# Interface chemistry of a minibinder against holo-[acyl-carrier-protein] synthase

The site on holo-[acyl-carrier-protein] synthase from the Terrabacteria group poses a mixed chemical problem. Aromatic and aliphatic side chains lie among arginines, a lysine and glutamates, beside a glycine-containing loop. A binder must cover the nonpolar surface without stranding the polar groups around it.

Target sequence: MLRTGVDIIEIERVRAAIDAHGERFLRRVYTEAELACCGDRVESLAARFAAKEAVAKALGIGVWREGVGWTDIEVLRNECGAPVLHLHGAAAALAAEQGLVTWSLSLSHHRTQAVAFVIAMGET

Starting 85-residue minibinder: SKLEKKLKKLEKKLKKYAPPGAPPFPKSTKTKKDIEQFKKYLSSLAEAQMDKGSGGFPLNLLPDAADILEEMKEEQKKRKKKKKR

Computed backbone of the complex, before any changes:
Amino acid sequence: MLRTGVDIIEIERVRAAIDAHGERFLRRVYTEAELACCGDRVESLAARFAAKEAVAKALGIGVWREGVGWTDIEVLRNECGAPVLHLHGAAAALAAEQGLVTWSLSLSHHRTQAVAFVIAMGET
Amino acid sequence: SKLEKKLKKLEKKLKKYAPPGAPPFPKSTKTKKDIEQFKKYLSSLAEAQMDKGSGGFPLNLLPDAADILEEMKEEQKKRKKKKKR
Repeated sequence: MLRTGVDIIEIERVRAAIDAHGERFLRRVYTEAELACCGDRVESLAARFAAKEAVAKALGIGVWREGVGWTDIEVLRNECGAPVLHLHGAAAALAAEQGLVTWSLSLSHHRTQAVAFVIAMGET
Repeated sequence: SKLEKKLKKLEKKLKKYAPPGAPPFPKSTKTKKDIEQFKKYLSSLAEAQMDKGSGGFPLNLLPDAADILEEMKEEQKKRKKKKKR
């Protein structure tokens, strides 16, 4: 089985949410490790938000459904700087139920938008 | 109550994002059914925004929605503990 998800977000939407809510927004959406990964770089945070949406699409759900939270979909970096997806909690359980065992993620941004694309593969 | 006031205030802000046919917004914060109605409403908004390529739930309202949902869950837990007596 092969599943895909893609999402594009305006970086300014993420910036505006941070400006309006600060840590309230950041803590609801990102893990401590993700925040450490991104620092103050809003474009990196926006790309990770797009990744969380893309993963939700690939799972066939929206966040808020089936107990899936934003921090259940965690995007870190490997030693080469490439994005690495970690699923936790309800997101991990749902992926396992669907037999999705292999995940590949790509992120990009330009001056106004960030994009994330994900492929998930399973045995069936 | 304070929580019901917060819920009504959030509803007014979310209405402009609601798709045609959105599930009903909860009128109370008292029951497990109210919690499930709130989740269904929030999910419908998130799903409606996916087609625009800008993603997801309106971000400027995300912390308020999440806080209200958590408060509703906490109040439900308190009522369950009281009933176990």

All structures and outcomes here are computed predictions, and none has been tested by experiment. Each round mutates the best design so far, called the template, and is judged against it.

## Round 1: S54D+G55Q

S54D+G55Q leaves the modelled interface about level, and the template stays. In the binder's loop, Ser54 hydrogen-bonds to target Arg13, whereas Asp54 finds no steady partner and Gln55 only grazes that arginine. New contacts between binder Glu47 and target Gly62 may offset the lost bonds.

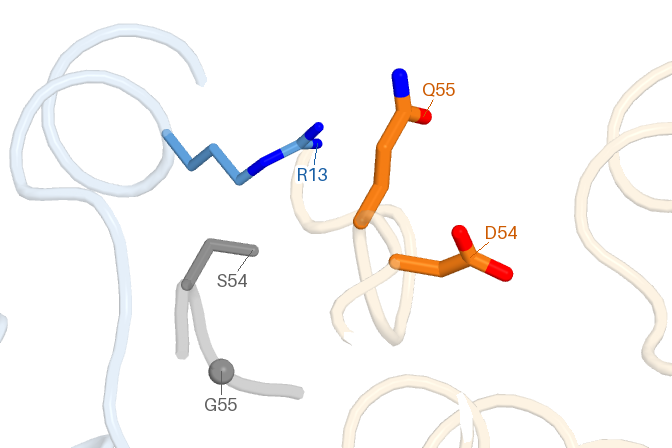
G55Q and S54D near target Arg13, with the old binder laid onto the new pose; old side chains are gray, new ones orange and target residues blue. Here and below, any dashes link polar atoms that lie close in one sampled model; only those that persist from model to model count as bonds in the text.

## Round 2: F57M+E70P

F57M+E70P brings a large predicted loss and is discarded. Binder Phe57 in the loop rests against target Trp64, while binder Glu70 in helix 3 hardly reaches target Arg28. The variant cannot be placed reliably. Losing the aromatic ring could be responsible, as could a helix-disrupting proline.

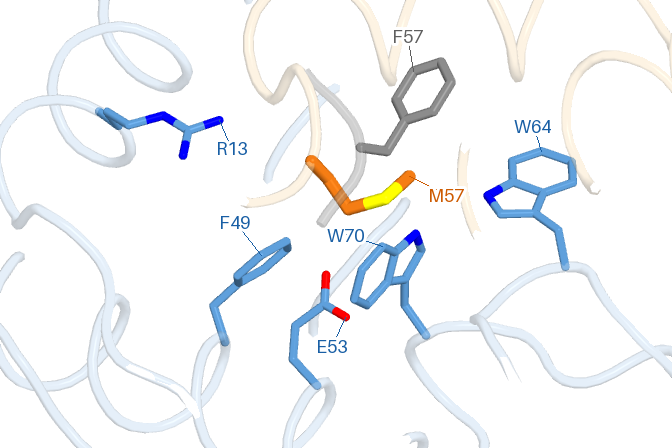
F57M with target Arg13, Phe49, Glu53, Trp64 and Trp70.

## Round 3: K39Q+M50W

With K39Q+M50W the modelled interface improves, and this becomes the template. In binder helix 2, Met50 contacts only target Lys57, but Trp50 spreads across target Ala56, Lys57, Gly60, Ile61 and Gly62. Binder Ser43 and Glu47 also gain hydrogen bonds to that Gly62 backbone. A flat indole plausibly suits the surface left open by glycines, although the peripheral binder Gln39 may contribute.

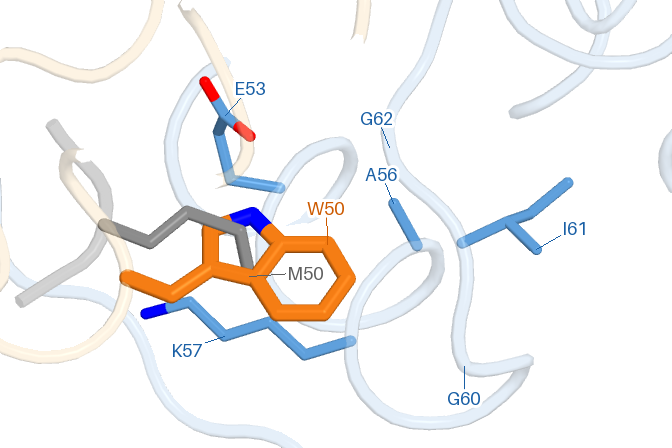
M50W with target Glu53, Ala56, Lys57, Gly60, Ile61 and Gly62.

## Round 4: G55I+D67L

The modelled interface deteriorates sharply with G55I+D67L, which is not kept. Leucine cannot form the salt bridges that Asp67, in binder helix 3, makes with target Arg24 and Arg28. Isoleucine may also restrict the binder loop near target Arg13. No trustworthy pose emerges to separate these explanations.

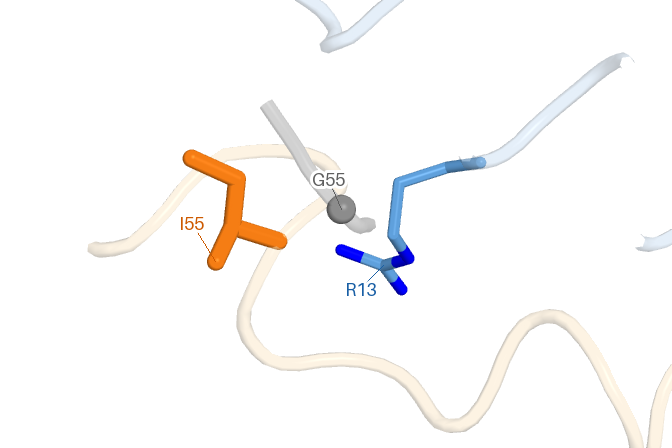
G55I near target Arg13.

## Round 5: Q39M+D67A

Q39M+D67A gives a large predicted loss, leaving the template in place. The binder's position becomes uncertain. Its Gln39 only brushes target Trp64, Arg65 and Gly67, so removal of the binder's Asp67 salt bridges seems the likelier cause, though neither mutation is tested alone.

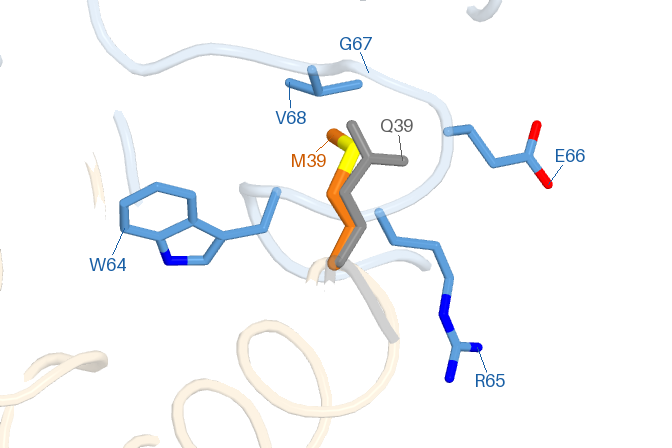
Q39M near target Trp64, Arg65 and Gly67, with the variant laid onto the earlier design's pose.

## Round 6: G53V+F57V

A large predicted loss follows G53V+F57V, and both mutations are dropped. Binder Gly53 has no steady contact in the template, while binder Phe57 lies against target Trp64. The variant yields no dependable complex. Branched valines may stiffen the loop, and valine lacks the reach of a phenyl ring.

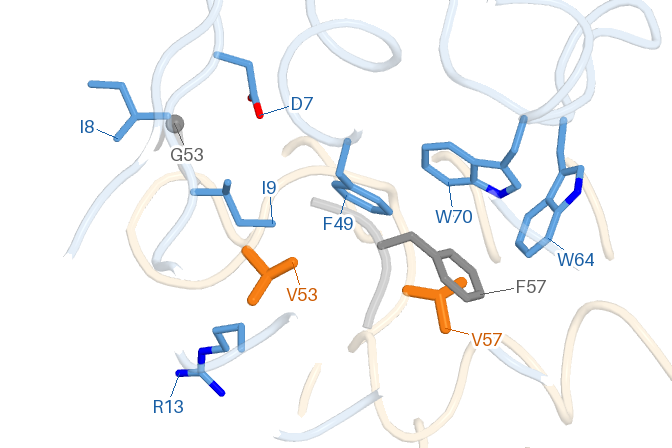
F57V and G53V with target Asp7, Ile8, Arg13, Phe49, Trp64 and Trp70.

## Round 7: E47S+L62Y

Under E47S+L62Y the modelled interface deteriorates greatly, so the template is retained. Binder Ser47 loses the glutamate's salt bridge to target Arg65 and its hydrogen bond to target Gly62. In helix 3, binder Leu62 nestles among target Val29, Phe49, Trp64 and Trp70. Tyrosine adds a hydrogen bond to that Trp70 but trades Phe49 for target Arg28, suggesting a poorer fit to the nonpolar pocket.

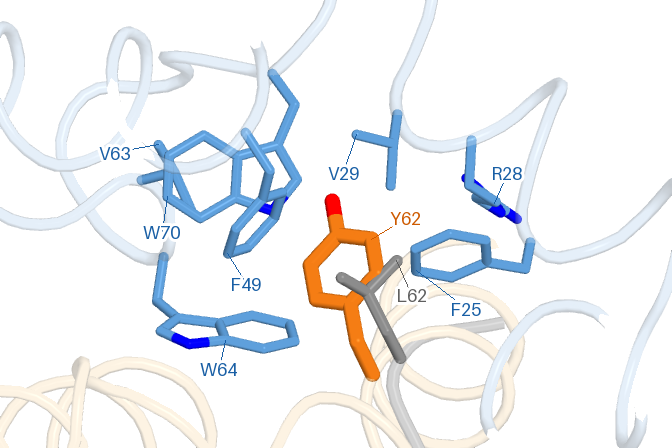
L62Y among target Arg28, Val29, Phe49, Trp64 and Trp70.

## Round 8: A46N+Q76E

A46N+Q76E produces a predicted gain and is carried forward. Ala46 in binder helix 2 has no steady contact, whereas Asn46 hydrogen-bonds to target Glu53. Binder position 76 stays out of contact, and binder Ala65 slips off target Trp64. Giving the target carboxylate an amide partner is the most evident explanation, although it is not isolated.

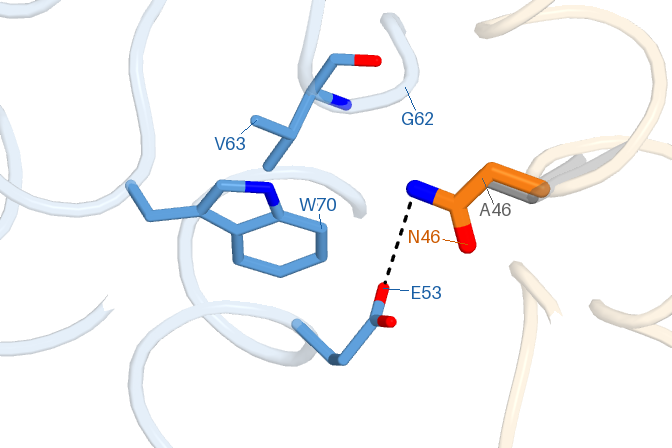
A46N with target Glu53, Gly62, Val63 and Trp70.

## Round 9: D64W+D67Y

D64W+D67Y causes a large predicted loss and is set aside. On helix 3, binder Asp64 pairs with target Arg24, and binder Asp67 with target Arg24 and Arg28. The aromatic replacements merely skim target His21 and Arg28, respectively. Bulk appears to be no substitute for negative charge here.

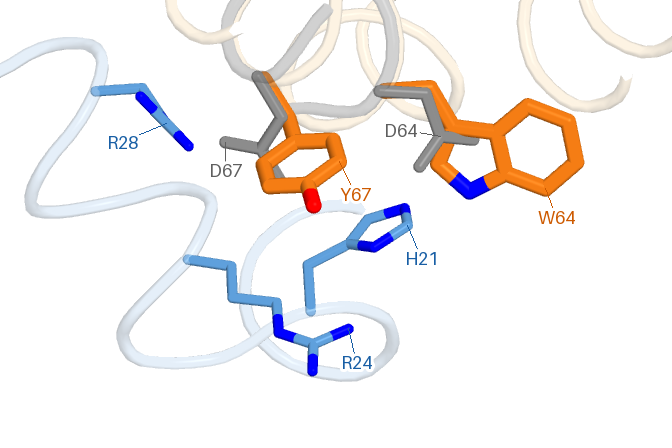
D67Y and D64W with target His21, Arg24 and Arg28.

## Round 10: G21D+K40D

The modelled interface improves with G21D+K40D, giving a new template. Lys40 in binder helix 2 scarcely meets the like-charged target Arg65, while Asp40 forms a salt bridge with it. Binder Ser43 settles against target Gly62, and binder Ala65 returns to target Trp64. Binder loop position 21 has no steady contact either way, so the charge reversal probably matters more.

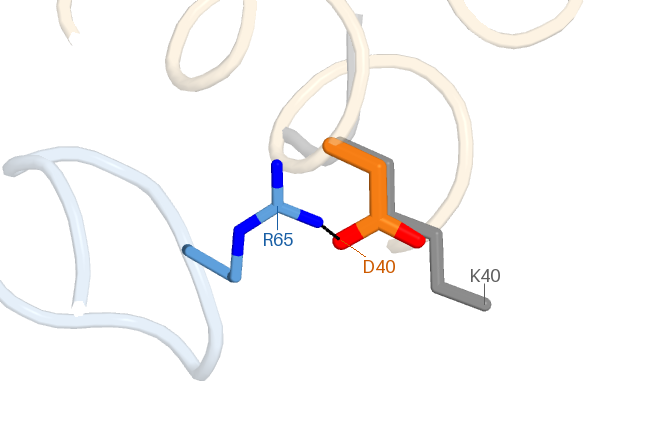
K40D beside target Arg65.

## Round 11: Q39I+L42F

Q39I+L42F leads to a large predicted loss and is not adopted. Both new helix 2 side chains still contact target Trp64, and binder Ile39 also reaches target Arg65. However, binder Ser43 and Glu47 lose their hydrogen bonds to the target Gly62 backbone. The altered shapes may push the helix away from this loop.

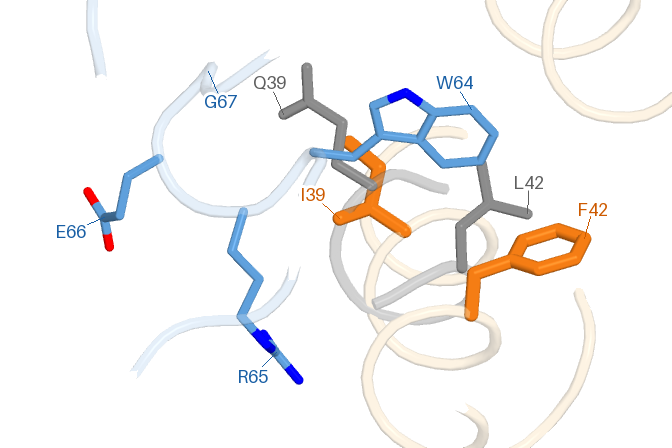
Q39I and L42F with target Trp64, Arg65, Glu66 and Gly67.

## Round 12: N46L+W50L

With N46L+W50L the modelled interface deteriorates severely, and the template stands. Binder Leu46 touches target Glu53, Trp64 and Trp70 but cannot hydrogen-bond to the carboxylate. Binder Leu50 keeps none of the indole's contacts, and the bonds from binder Ser43 and Glu47 to target Gly62 disappear. Hydrophobicity alone seems insufficient along this face.

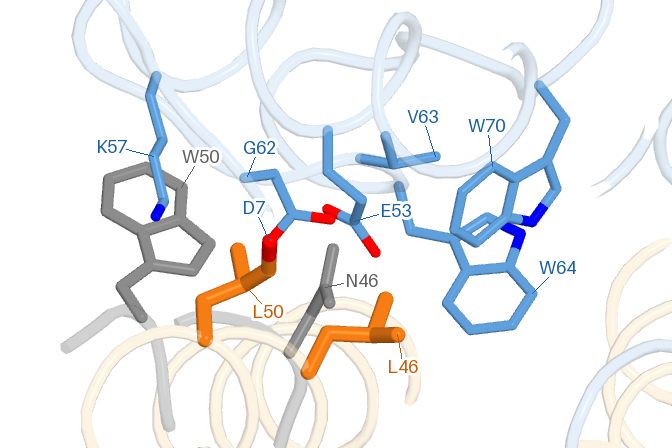
W50L and N46L with target Glu53, Lys57, Gly62, Trp64 and Trp70.

## Round 13: E47L+S54Y

E47L+S54Y results in a predicted loss and is dropped. Binder Leu47 still lies against target Ile61 and Gly62, but forfeits the backbone hydrogen bond and the salt bridge to target Arg65. Binder Tyr54 loses the backbone bond to target Arg13. Since losing that bond is tolerated in round 1, the missing glutamate is the stronger suspect.

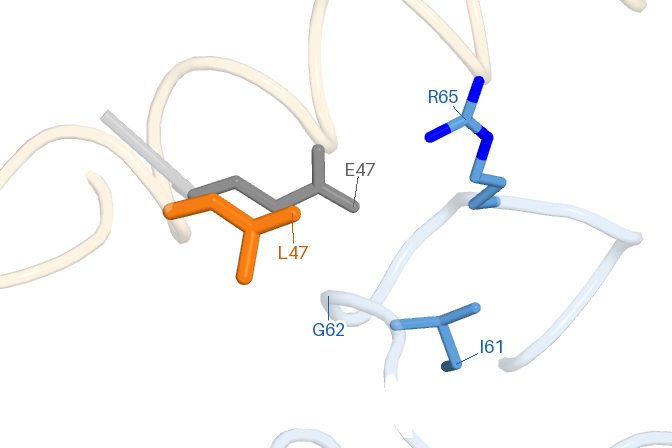
E47L with target Ile61, Gly62 and Arg65.

## Round 14: L45I+K80R

A predicted gain accompanies L45I+K80R, and both mutations enter the template. Neither binder position, 45 in helix 2 or 80 in helix 3, steadily touches the target before or after. The contacts do not explain this result.

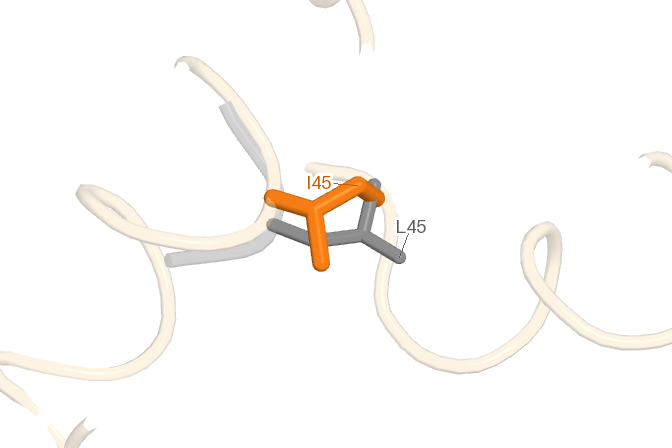
L45I, with no target residue close enough to be drawn.

## Round 15: N46L+G53L

N46L+G53L makes the modelled interface deteriorate sharply and is rejected. Binder Asn46 hydrogen-bonds to target Glu53 and the target Val63 backbone, which a leucine side chain cannot do. Replacing binder Gly53 may also constrain its loop. With no reliable placement of the variant, both reasons remain inferences.

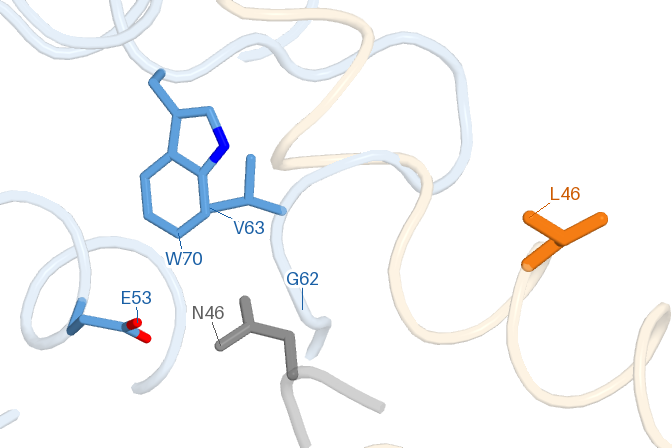
N46L near target Glu53, Gly62, Val63 and Trp70, with the variant laid onto the earlier design's pose.

## Round 16: L42K+F57W

For L42K+F57W the predicted loss is large, and the template is unchanged. Binder Leu42 and Phe57 both contact target Trp64, and the phenyl ring also meets target Trp70. The variant finds no convincing arrangement on the target. Lysine may bring charge into a nonpolar contact, while tryptophan may be too large for the phenylalanine's space.

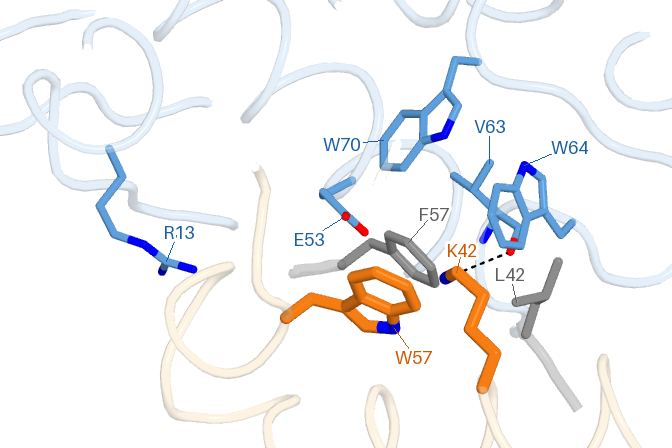
F57W and L42K with target Arg13, Glu53, Val63, Trp64 and Trp70.

## Round 17: Q39K+W50M

The modelled interface deteriorates greatly with Q39K+W50M, a reversal of round 3 that is not kept. Binder Met50 touches target Glu53 and Lys57 but lacks the indole's hydrogen bond to the former and its coverage of target Ala56, Ile61 and Gly62. Binder Lys39 largely withdraws from target Trp64, and binder Ser43 loses its bonds to the target backbone. This supports the round 3 pair without separating its members.

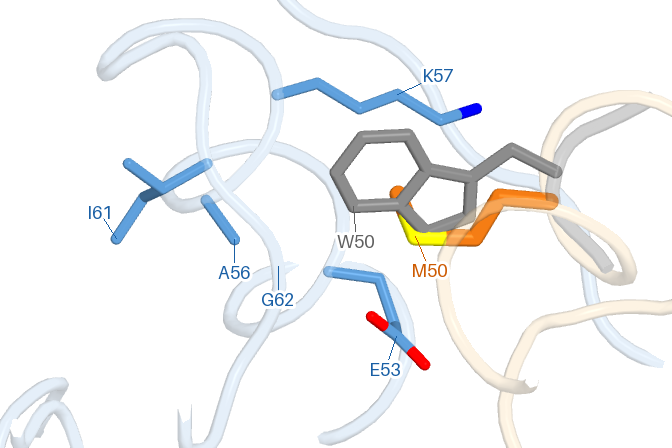
W50M with target Glu53, Ala56, Lys57, Ile61 and Gly62.

## Round 18: L42R+W50R

L42R+W50R incurs a large predicted loss and is discarded. Binder Arg42 forms a salt bridge with target Glu53, and binder Arg50 forms one with target Asp7. Yet Arg50 sits near the like-charged target Lys57, the indole's contacts vanish, and binder Ser43 releases target Gly62 and Val63. The new ion pairs apparently cannot compensate.

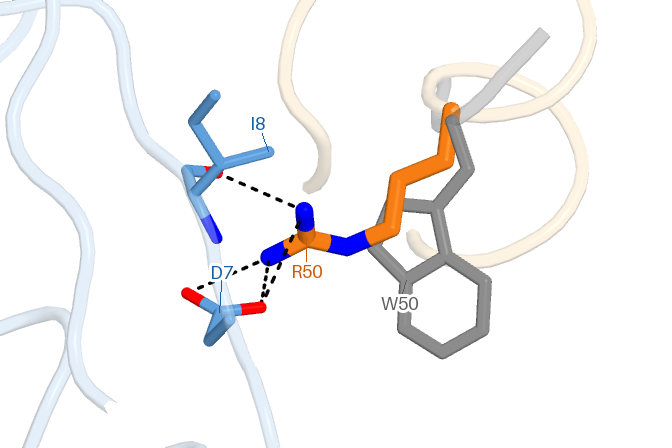
W50R near target Asp7 and Ile8, with the old binder laid onto the new pose.

## The resulting design

The best design is the round 14 template: SKLEKKLKKLEKKLKKYAPPDAPPFPKSTKTKKDIEQFQDYLSSINEAQWDKGSGGFPLNLLPDAADILEEMKEEEKKRRKKKKR

It carries G21D+K39Q+K40D+L45I+A46N+M50W+Q76E+K80R. Its interface is modelled with confidence and represents a large predicted gain over the start.

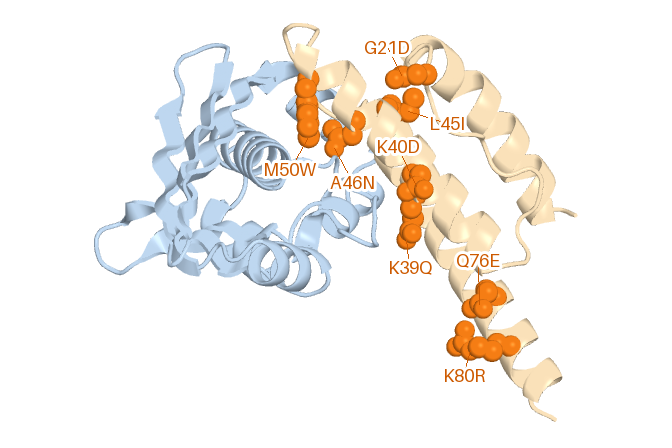
The whole final complex, with the target pale blue, the binder pale orange and side chains that differ from the start as orange spheres.

## What this target wants from a binder

Because mutations come in pairs, preferences at single positions are inferred. On binder helix 2, the predictions favor a broad aromatic, Trp50, over the target's Ala56, Lys57, Ile61 and Gly62, and a small amide, Asn46, beside target Glu53. They favor acids at binder positions 40 and 47 around target Arg65. Binder Ser43 and Glu47 hydrogen-bond to the target loop's backbone, and losing those bonds repeatedly accompanies predicted losses.

In the nonpolar centre, the predictions favor keeping binder Gln39, Leu42 and Phe57 against target Trp64, and binder Leu62 against target Val29, Phe49 and Trp70. Binder Leu59 and Pro63 cover the area around target Phe25, although neither is varied. On helix 3, binder Asp64 and Asp67 supply the negative charge facing target Arg24 and Arg28.

The predictions disfavor removing these acids, replacing binder Trp50 or Asn46 with aliphatic side chains, resizing binder Phe57 or Leu62, and adding positive charge at binder positions 42 and 50. Bulky nonpolar replacements for the binder's loop glycines 53 and 55 are also suspect. Overall, they favor closely fitted nonpolar contacts, with a polar partner for the target's neighbouring charges and exposed backbone.